An aspartate in a surface loop stood out as the one charged residue in a site otherwise built from polar, aliphatic and aromatic side chains. The site belonged to a peptidyl-tRNA hydrolase from Bacteroidota, and the binder was a nanobody, numbered here sequentially along its chain. All structures and binding outcomes were computed rather than measured.

Target sequence: MANNEPKQVLVWRADLRNSNGQKVRTGKIAAQLAHASLGAILNYNLCDYTKLPTPVRQWLEGRFTKICVSVDSEHELLEIYNKAIQTGINVKLIKDAGLTEFNGVPTLTCLCLGPDYPSVIDPITSHLRLL

Starting nanobody: QVQLVESGGGLVQPGGSLRLSCAASRSDISSYTMGWYRQAPGKERESVASHSSYGNTYYADSVKGRFTISRDNAKNTVYLQMNSLKPEDTAVYYCTTRDPNAPEPSWGQGTQVTVSS

Predicted starting complex, target first:
Amino acid sequence: MANNEPKQVLVWRADLRNSNGQKVRTGKIAAQLAHASLGAILNYNLCDYTKLPTPVRQWLEGRFTKICVSVDSEHELLEIYNKAIQTGINVKLIKDAGLTEFNGVPTLTCLCLGPDYPSVIDPITSHLRLL
Amino acid sequence: QVQLVESGGGLVQPGGSLRLSCAASRSDISSYTMGWYRQAPGKERESVASHSSYGNTYYADSVKGRFTISRDNAKNTVYLQMNSLKPEDTAVYYCTTRDPNAPEPSWGQGTQVTVSS
């Protein structure tokens, strides 16, 4: 019997490097993932709480469960995004302006799926490596 | 539970066009992501196009530039305009959606599209 507690799944691009060829700073990663998590919730009209989908309401009333995973390319990130659209899962894709870390080049960095039931999200993300 | 009924399938010559319709009932689909899938004999069901409630679209590479998904929320209906049809587009086309309150999707019964001379 699967755990049905709603969750968000955050997907980071682990291949990203800054202009010096180094890993993106931990604080930048944290801020980008926070942006994705908030952005996904803001897709909903929070002023009408009673009309939120059941798993979204349950998540907001619970522990805010989040799972962070990674992909190794923009292509893989977009595959996850497209699968979410195909299956009707709420998704927020983050494009960073690139001003501080990416030489001024707008860069797709991460996305957030959900909140939604694990049985709906897991087929898309369960093969991905934990961040 | 939403009910979905597809129509508009048929036989068409290569290069021709068809417009598929999916009428929804029992639920307002304005906040749903709506999709079209197809299944050819002996093949797995594949996603063709999807239209999120936010207006975002997905198209399979094999149909980009030829197929257009759209919706009319006032008629509670989603459409698939299929242009420049090829024999490879021959399949049963299914409308689908997922009620975001529930984990399981709903499917229509399908409509046959046959592209043949």

At the start, the binder's CDR2 and nearby framework lay against the target helix bearing Tyr81, Asn82, Ile85 and Gln86. Thr33 in CDR1 rested on target Gly88, while CDR3 reached target Pro53, Thr54, Asp116, Tyr117 and Val120. Each step altered the current lead, meaning the best design up to that point.

The first step changed Arg98 to Lys in CDR3, and predicted binding was far weaker than for the starting design. The arginine had formed a salt bridge with target Asp116 and packed against Val120, whereas the variant could not be placed reliably. Lysine kept the charge, so the arginine's reach or its broad guanidinium group probably mattered too.

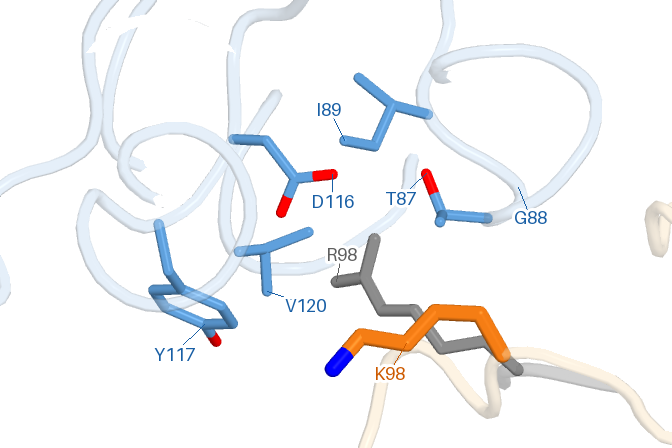
Arg98 to Lys, overlaid on the earlier pose near target Asp116 and Val120, with the old side chain gray, the new one orange and target residues blue. The close-ups each come from a single predicted structure, whose polar contacts are dashed; the discussion ignores those that don't recur across predictions.

Changing Ala102 to Tyr, also in CDR3, yielded a binder predicted to grip the target more firmly, and it became the current lead. Both side chains only grazed target Tyr117, so the contacts did not explain the gain.

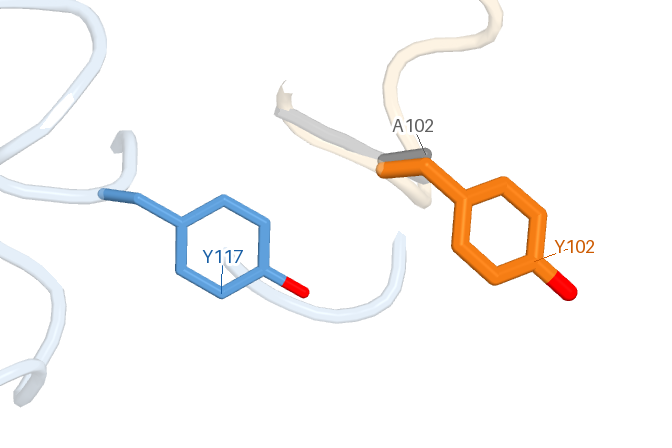
Ala102 to Tyr beside target Tyr117.

The next step combined Tyr54 to Leu in CDR2 with Pro103 to Leu in CDR3, and modelled binding was much weaker than that of the current lead. In the lead, Tyr54 hydrogen-bonded to the backbone of target Val91, and Pro103 lay against Tyr117. No dependable complex emerged for the variant, and the damage could not be assigned to either change alone.

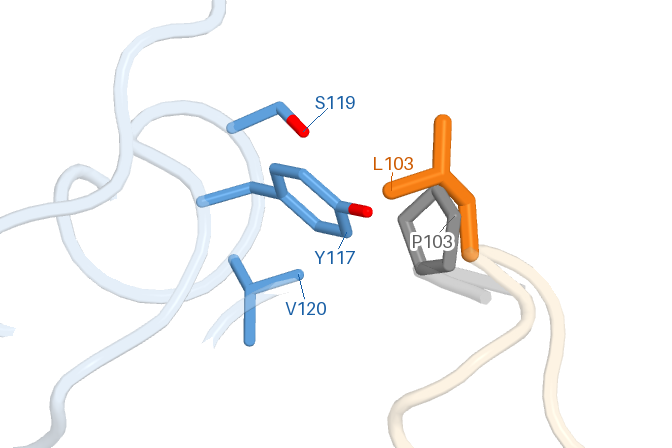
Pro103 to Leu near target Tyr117, Ser119 and Val120.

As a result of changing Arg98 to Leu, a great deal of predicted affinity was lost, and the binder's position became uncertain. Leucine might have suited the hydrophobic Val120 of the target, but it had no charge to offer Asp116.

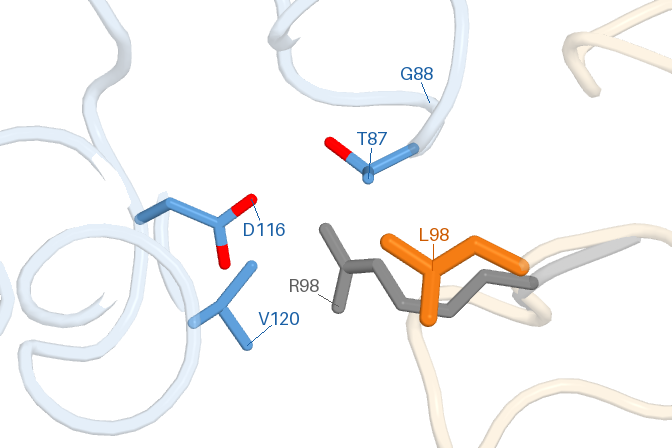
Arg98 to Leu, overlaid on the earlier pose near target Asp116 and Val120.

With Ser50 changed to Pro at the edge of CDR2, the modelled binder appeared to underperform the current lead. The serine had packed against target Ile85, and proline touched Gln86 as well. Binder Arg98 gained a hydrogen bond to the backbone of target Gly88, but binder Tyr58 stopped packing against Gln86. Proline's restricted backbone may have disturbed its neighbours.

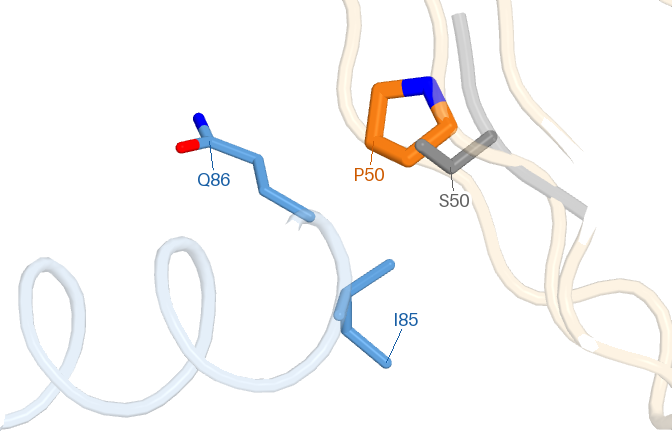
Ser50 to Pro beside target Ile85 and Gln86.

The Ser50 to Ile variant was expected to bind on par with the current lead, so serine stayed. Isoleucine leaned on target Gln86 instead of Ile85. Binder Tyr54 picked up packing against Ile85, while framework Ser47 lost its contact with Gln86. The larger side chain seemed to redistribute the packing without improving it.

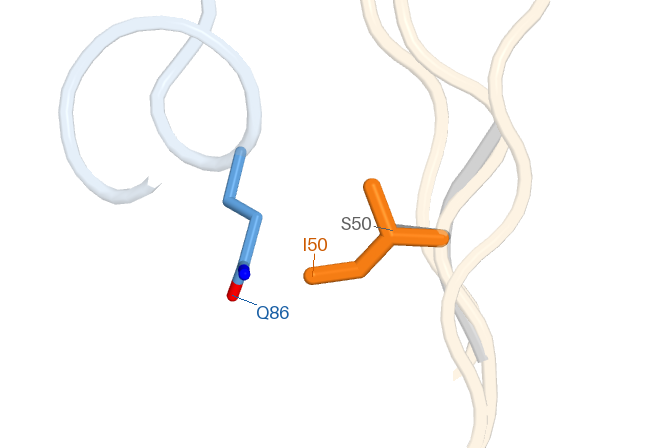
Ser50 to Ile beside target Gln86, with the old binder overlaid on the new pose.

Computed binding strength for Tyr58 to His, in CDR2, was lower than for the current lead. Both rings packed against target Asn82, Ile85 and Gln86, but histidine hydrogen-bonded to Asn82 where tyrosine had bonded to Gln86. The larger ring and its hydroxyl apparently fitted this helix face better.

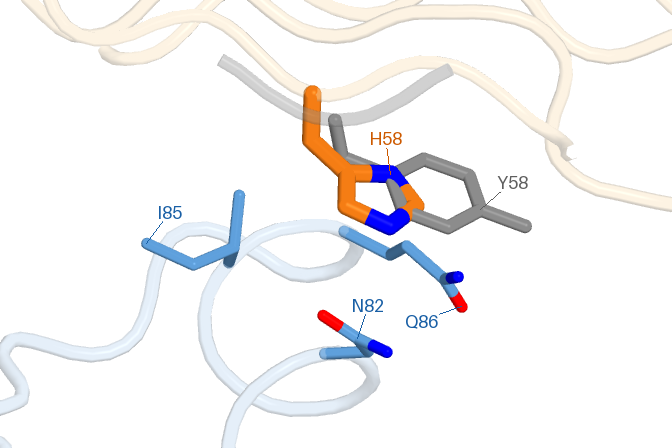
Tyr58 to His against target Asn82, Ile85 and Gln86.

Changing Arg98 to Asn yielded a binder predicted to hold the target far less firmly, with no trustworthy placement. Asparagine was polar but short and neutral, and could not reproduce the salt bridge to target Asp116.

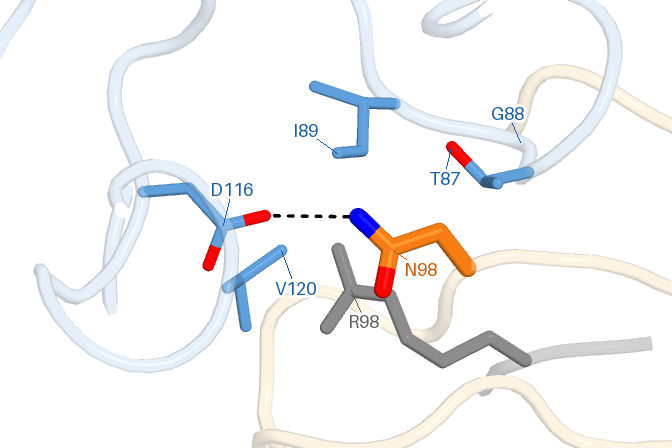
Arg98 to Asn near target Gly88, Asp116 and Val120.

For Ser50 to Gly, predicted binding was weaker than that of the current lead. Packing against target Ile85 dwindled to a faint touch, although binder Thr33 now reached Ile85 and Arg98 bonded to the backbone of target Gly88. Since serine and isoleucine fared alike, position 50 seemed to need a side chain on an ordinary backbone, which neither glycine nor proline supplied.

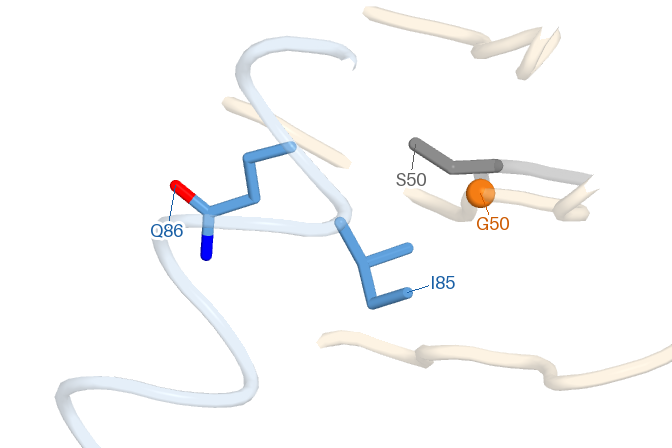
Ser50 to Gly beside target Ile85 and Gln86.

When Tyr54 was changed to Gly, modelled affinity fell sharply. The hydrogen bond to the backbone of target Val91 disappeared, glycine made no lasting contact, and binder Ser47 lost its packing against Gln86. Either the bond or the ring itself could have been the important loss.

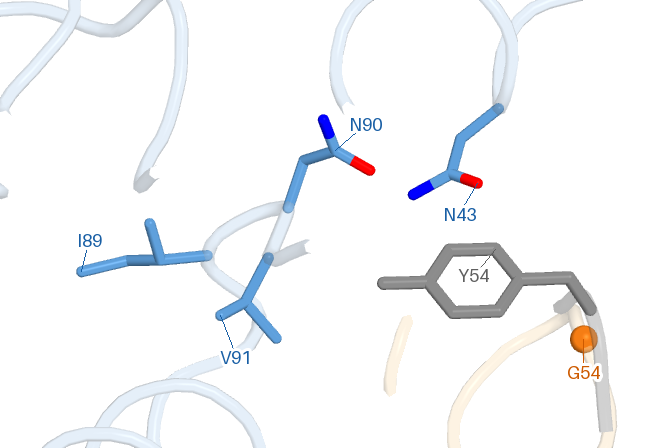
Tyr54 to Gly near target Asn43, Ile89, Asn90 and Val91.

With Thr33 changed to Leu in CDR1, the binder was predicted to fall far behind the current lead. Threonine had rested on target Gly88, where the absence of a side chain left polar backbone exposed. Leucine's shape or wholly nonpolar character may have suited that spot poorly, but the complex was too uncertain to tell.

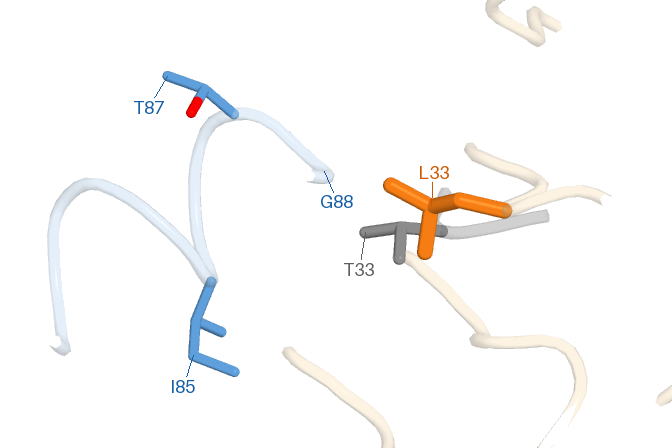
Thr33 to Leu near target Ile85, Thr87 and Gly88.

The Pro105 to Gln variant, altered in CDR3, was expected to bind more strongly and became the current lead. Proline had made no steady contact, and glutamine only brushed target Thr87. Binder Arg98 gained the hydrogen bond to the backbone of target Gly88, but poorer variants had shown that bond too, so it was at best a partial explanation.

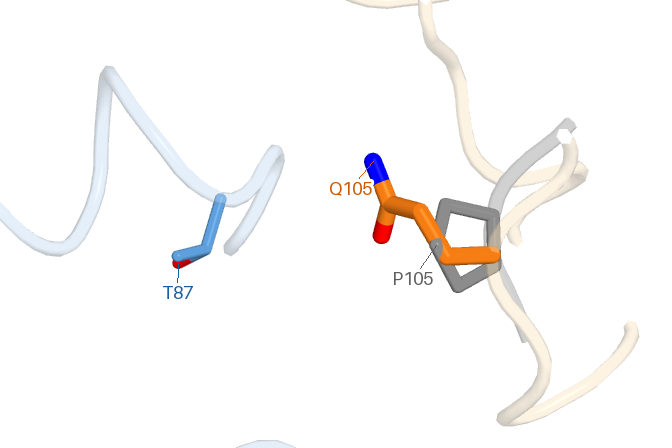
Pro105 to Gln beside target Thr87.

Predicted binding strength for Asn101 to Ile together with Tyr102 to Gly, both in CDR3, was lower than for the current lead. Asn101 had packed against target Thr54 and hydrogen-bonded to its side chain and backbone. Isoleucine kept only the backbone bond to target Tyr117, which position 102 still just grazed. Binder Arg98 lost its contacts with Gly88 and Val120, and Tyr58 its packing on Asn82. New links from binder Asp28 and Ser31 to target Lys51, including a salt bridge, did not compensate. Losing the amide was a plausible cause, but the step also removed the beneficial Tyr102.

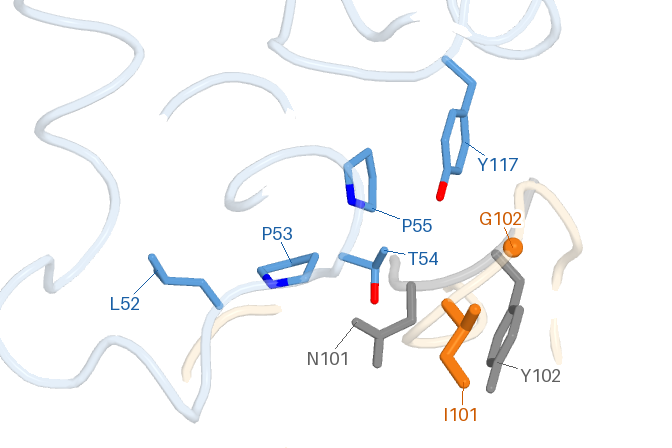
Asn101 to Ile and Tyr102 to Gly near target Pro53, Thr54 and Tyr117.

Changing Tyr54 to Phe yielded a binder with a firmer predicted grip, and it became the current lead. By this stage the tyrosine was packing against target Asn43. Phenylalanine kept that contact and added Tyr44, although binder Asn56 lost its hydrogen bond to target Tyr81. Set beside the glycine result, this suggested that the ring mattered and the hydroxyl was dispensable.

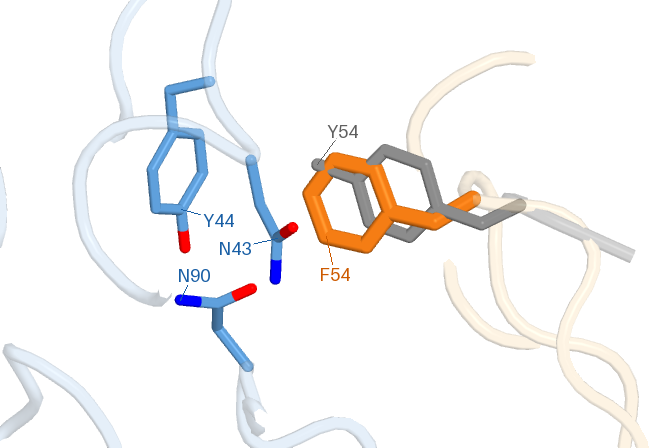
Tyr54 to Phe near target Asn43, Tyr44 and Asn90.

For Arg98 to Gly, computed binding was far weaker than that of the current lead, and no convincing complex was found. Glycine removed the side chain that had paired with target Asp116 and packed against Val120 in a lead where this residue also bonded to the Gly88 backbone.

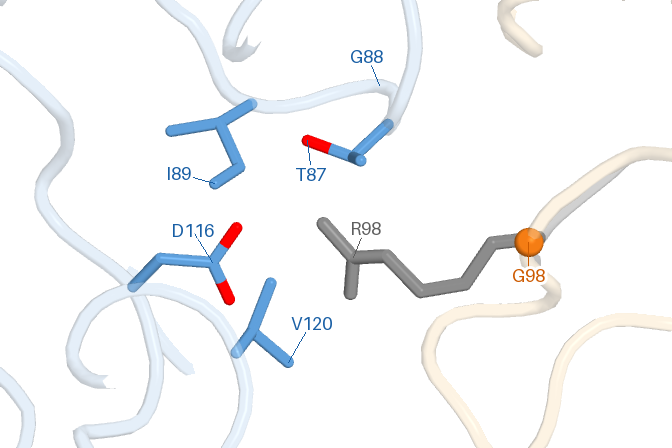
Arg98 to Gly, overlaid on the earlier pose near target Gly88, Asp116 and Val120.

As a result of changing Pro103 to Gly, much predicted affinity was lost. The proline had packed against target Tyr117, whereas glycine merely brushed Val120, and binder Ser47 again lost its contact with Gln86. Proline probably gave the aromatic ring a surface to rest on while also stiffening CDR3.

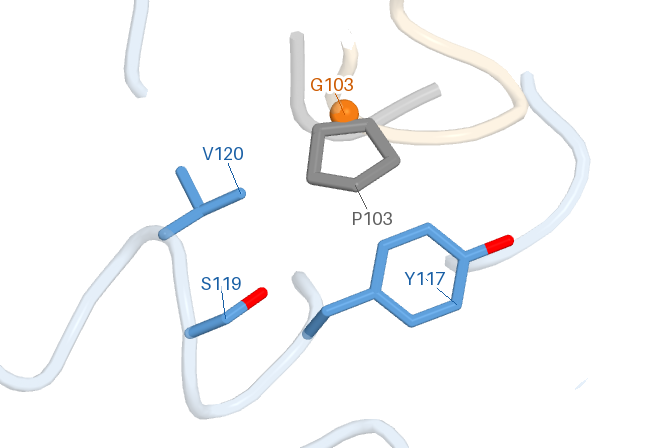
Pro103 to Gly near target Tyr117, Ser119 and Val120.

With Thr33 changed to Tyr in CDR1 and Asn56 to Glu in CDR2, the binder was predicted to outbind the current lead, and both changes were kept. Where threonine had touched only target Gly88, tyrosine spread across Gln86, Thr87 and Gly88 and hydrogen-bonded to the Gln86 backbone. Asn56 had only skimmed target Tyr81 and Ile85, whereas glutamate hydrogen-bonded to Tyr81. Framework Tyr37 also bonded to the Gln86 backbone, while Arg98 lost its bond to Gly88. Neither change could be credited alone, but bulk by itself was evidently not what had ruled out leucine at position 33.

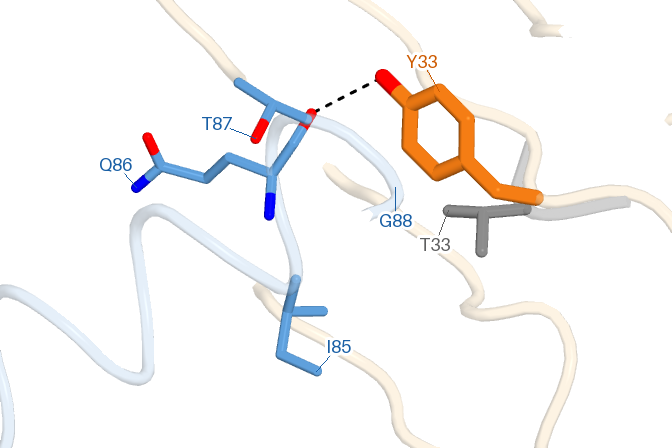
Thr33 to Tyr near target Ile85, Gln86, Thr87 and Gly88.

That design was the best overall, carrying Tyr33, Phe54, Glu56, Tyr102 and Gln105. Its modelled interface was confident, and its predicted binding was far stronger than at the start.

Final nanobody: QVQLVESGGGLVQPGGSLRLSCAASRSDISSYYMGWYRQAPGKERESVASHSSFGETYYADSVKGRFTISRDNAKNTVYLQMNSLKPEDTAVYYCTTRDPNYPEQSWGQGTQVTVSS

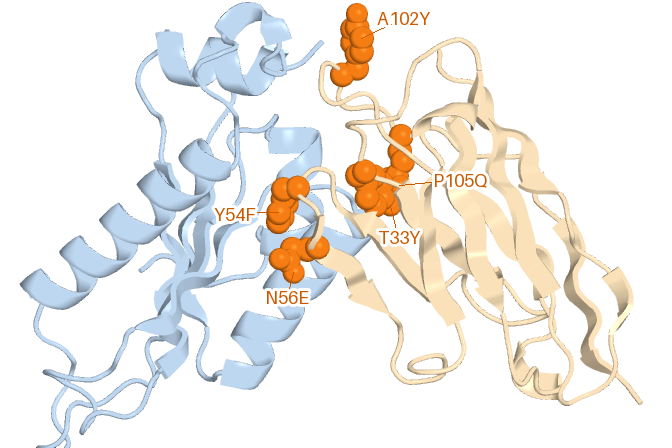
The whole final complex, with the target pale blue, the binder pale orange and the side chains that differ from the start as orange spheres.

Above all, the predictions favored arginine at binder position 98, facing target Asp116 and Val120, where even lysine was no substitute. They also favored Pro103 against target Tyr117 and, less conclusively, Asn101 bonded to Thr54. Along the target helix they preferred Tyr58 over histidine, serine or isoleucine at position 50, and the pairing of Tyr33 over Gln86 to Gly88 with Glu56 at Tyr81. Position 54 did best with an aromatic ring, which in the final model lay against target Ile85, Asn90 and Val91. Tyr102 and Gln105 were favored despite making little direct contact. The changes to avoid, according to the models, were replacing Arg98, putting glycine at 50, 54 or 103, and introducing proline at 50 or leucine at 33.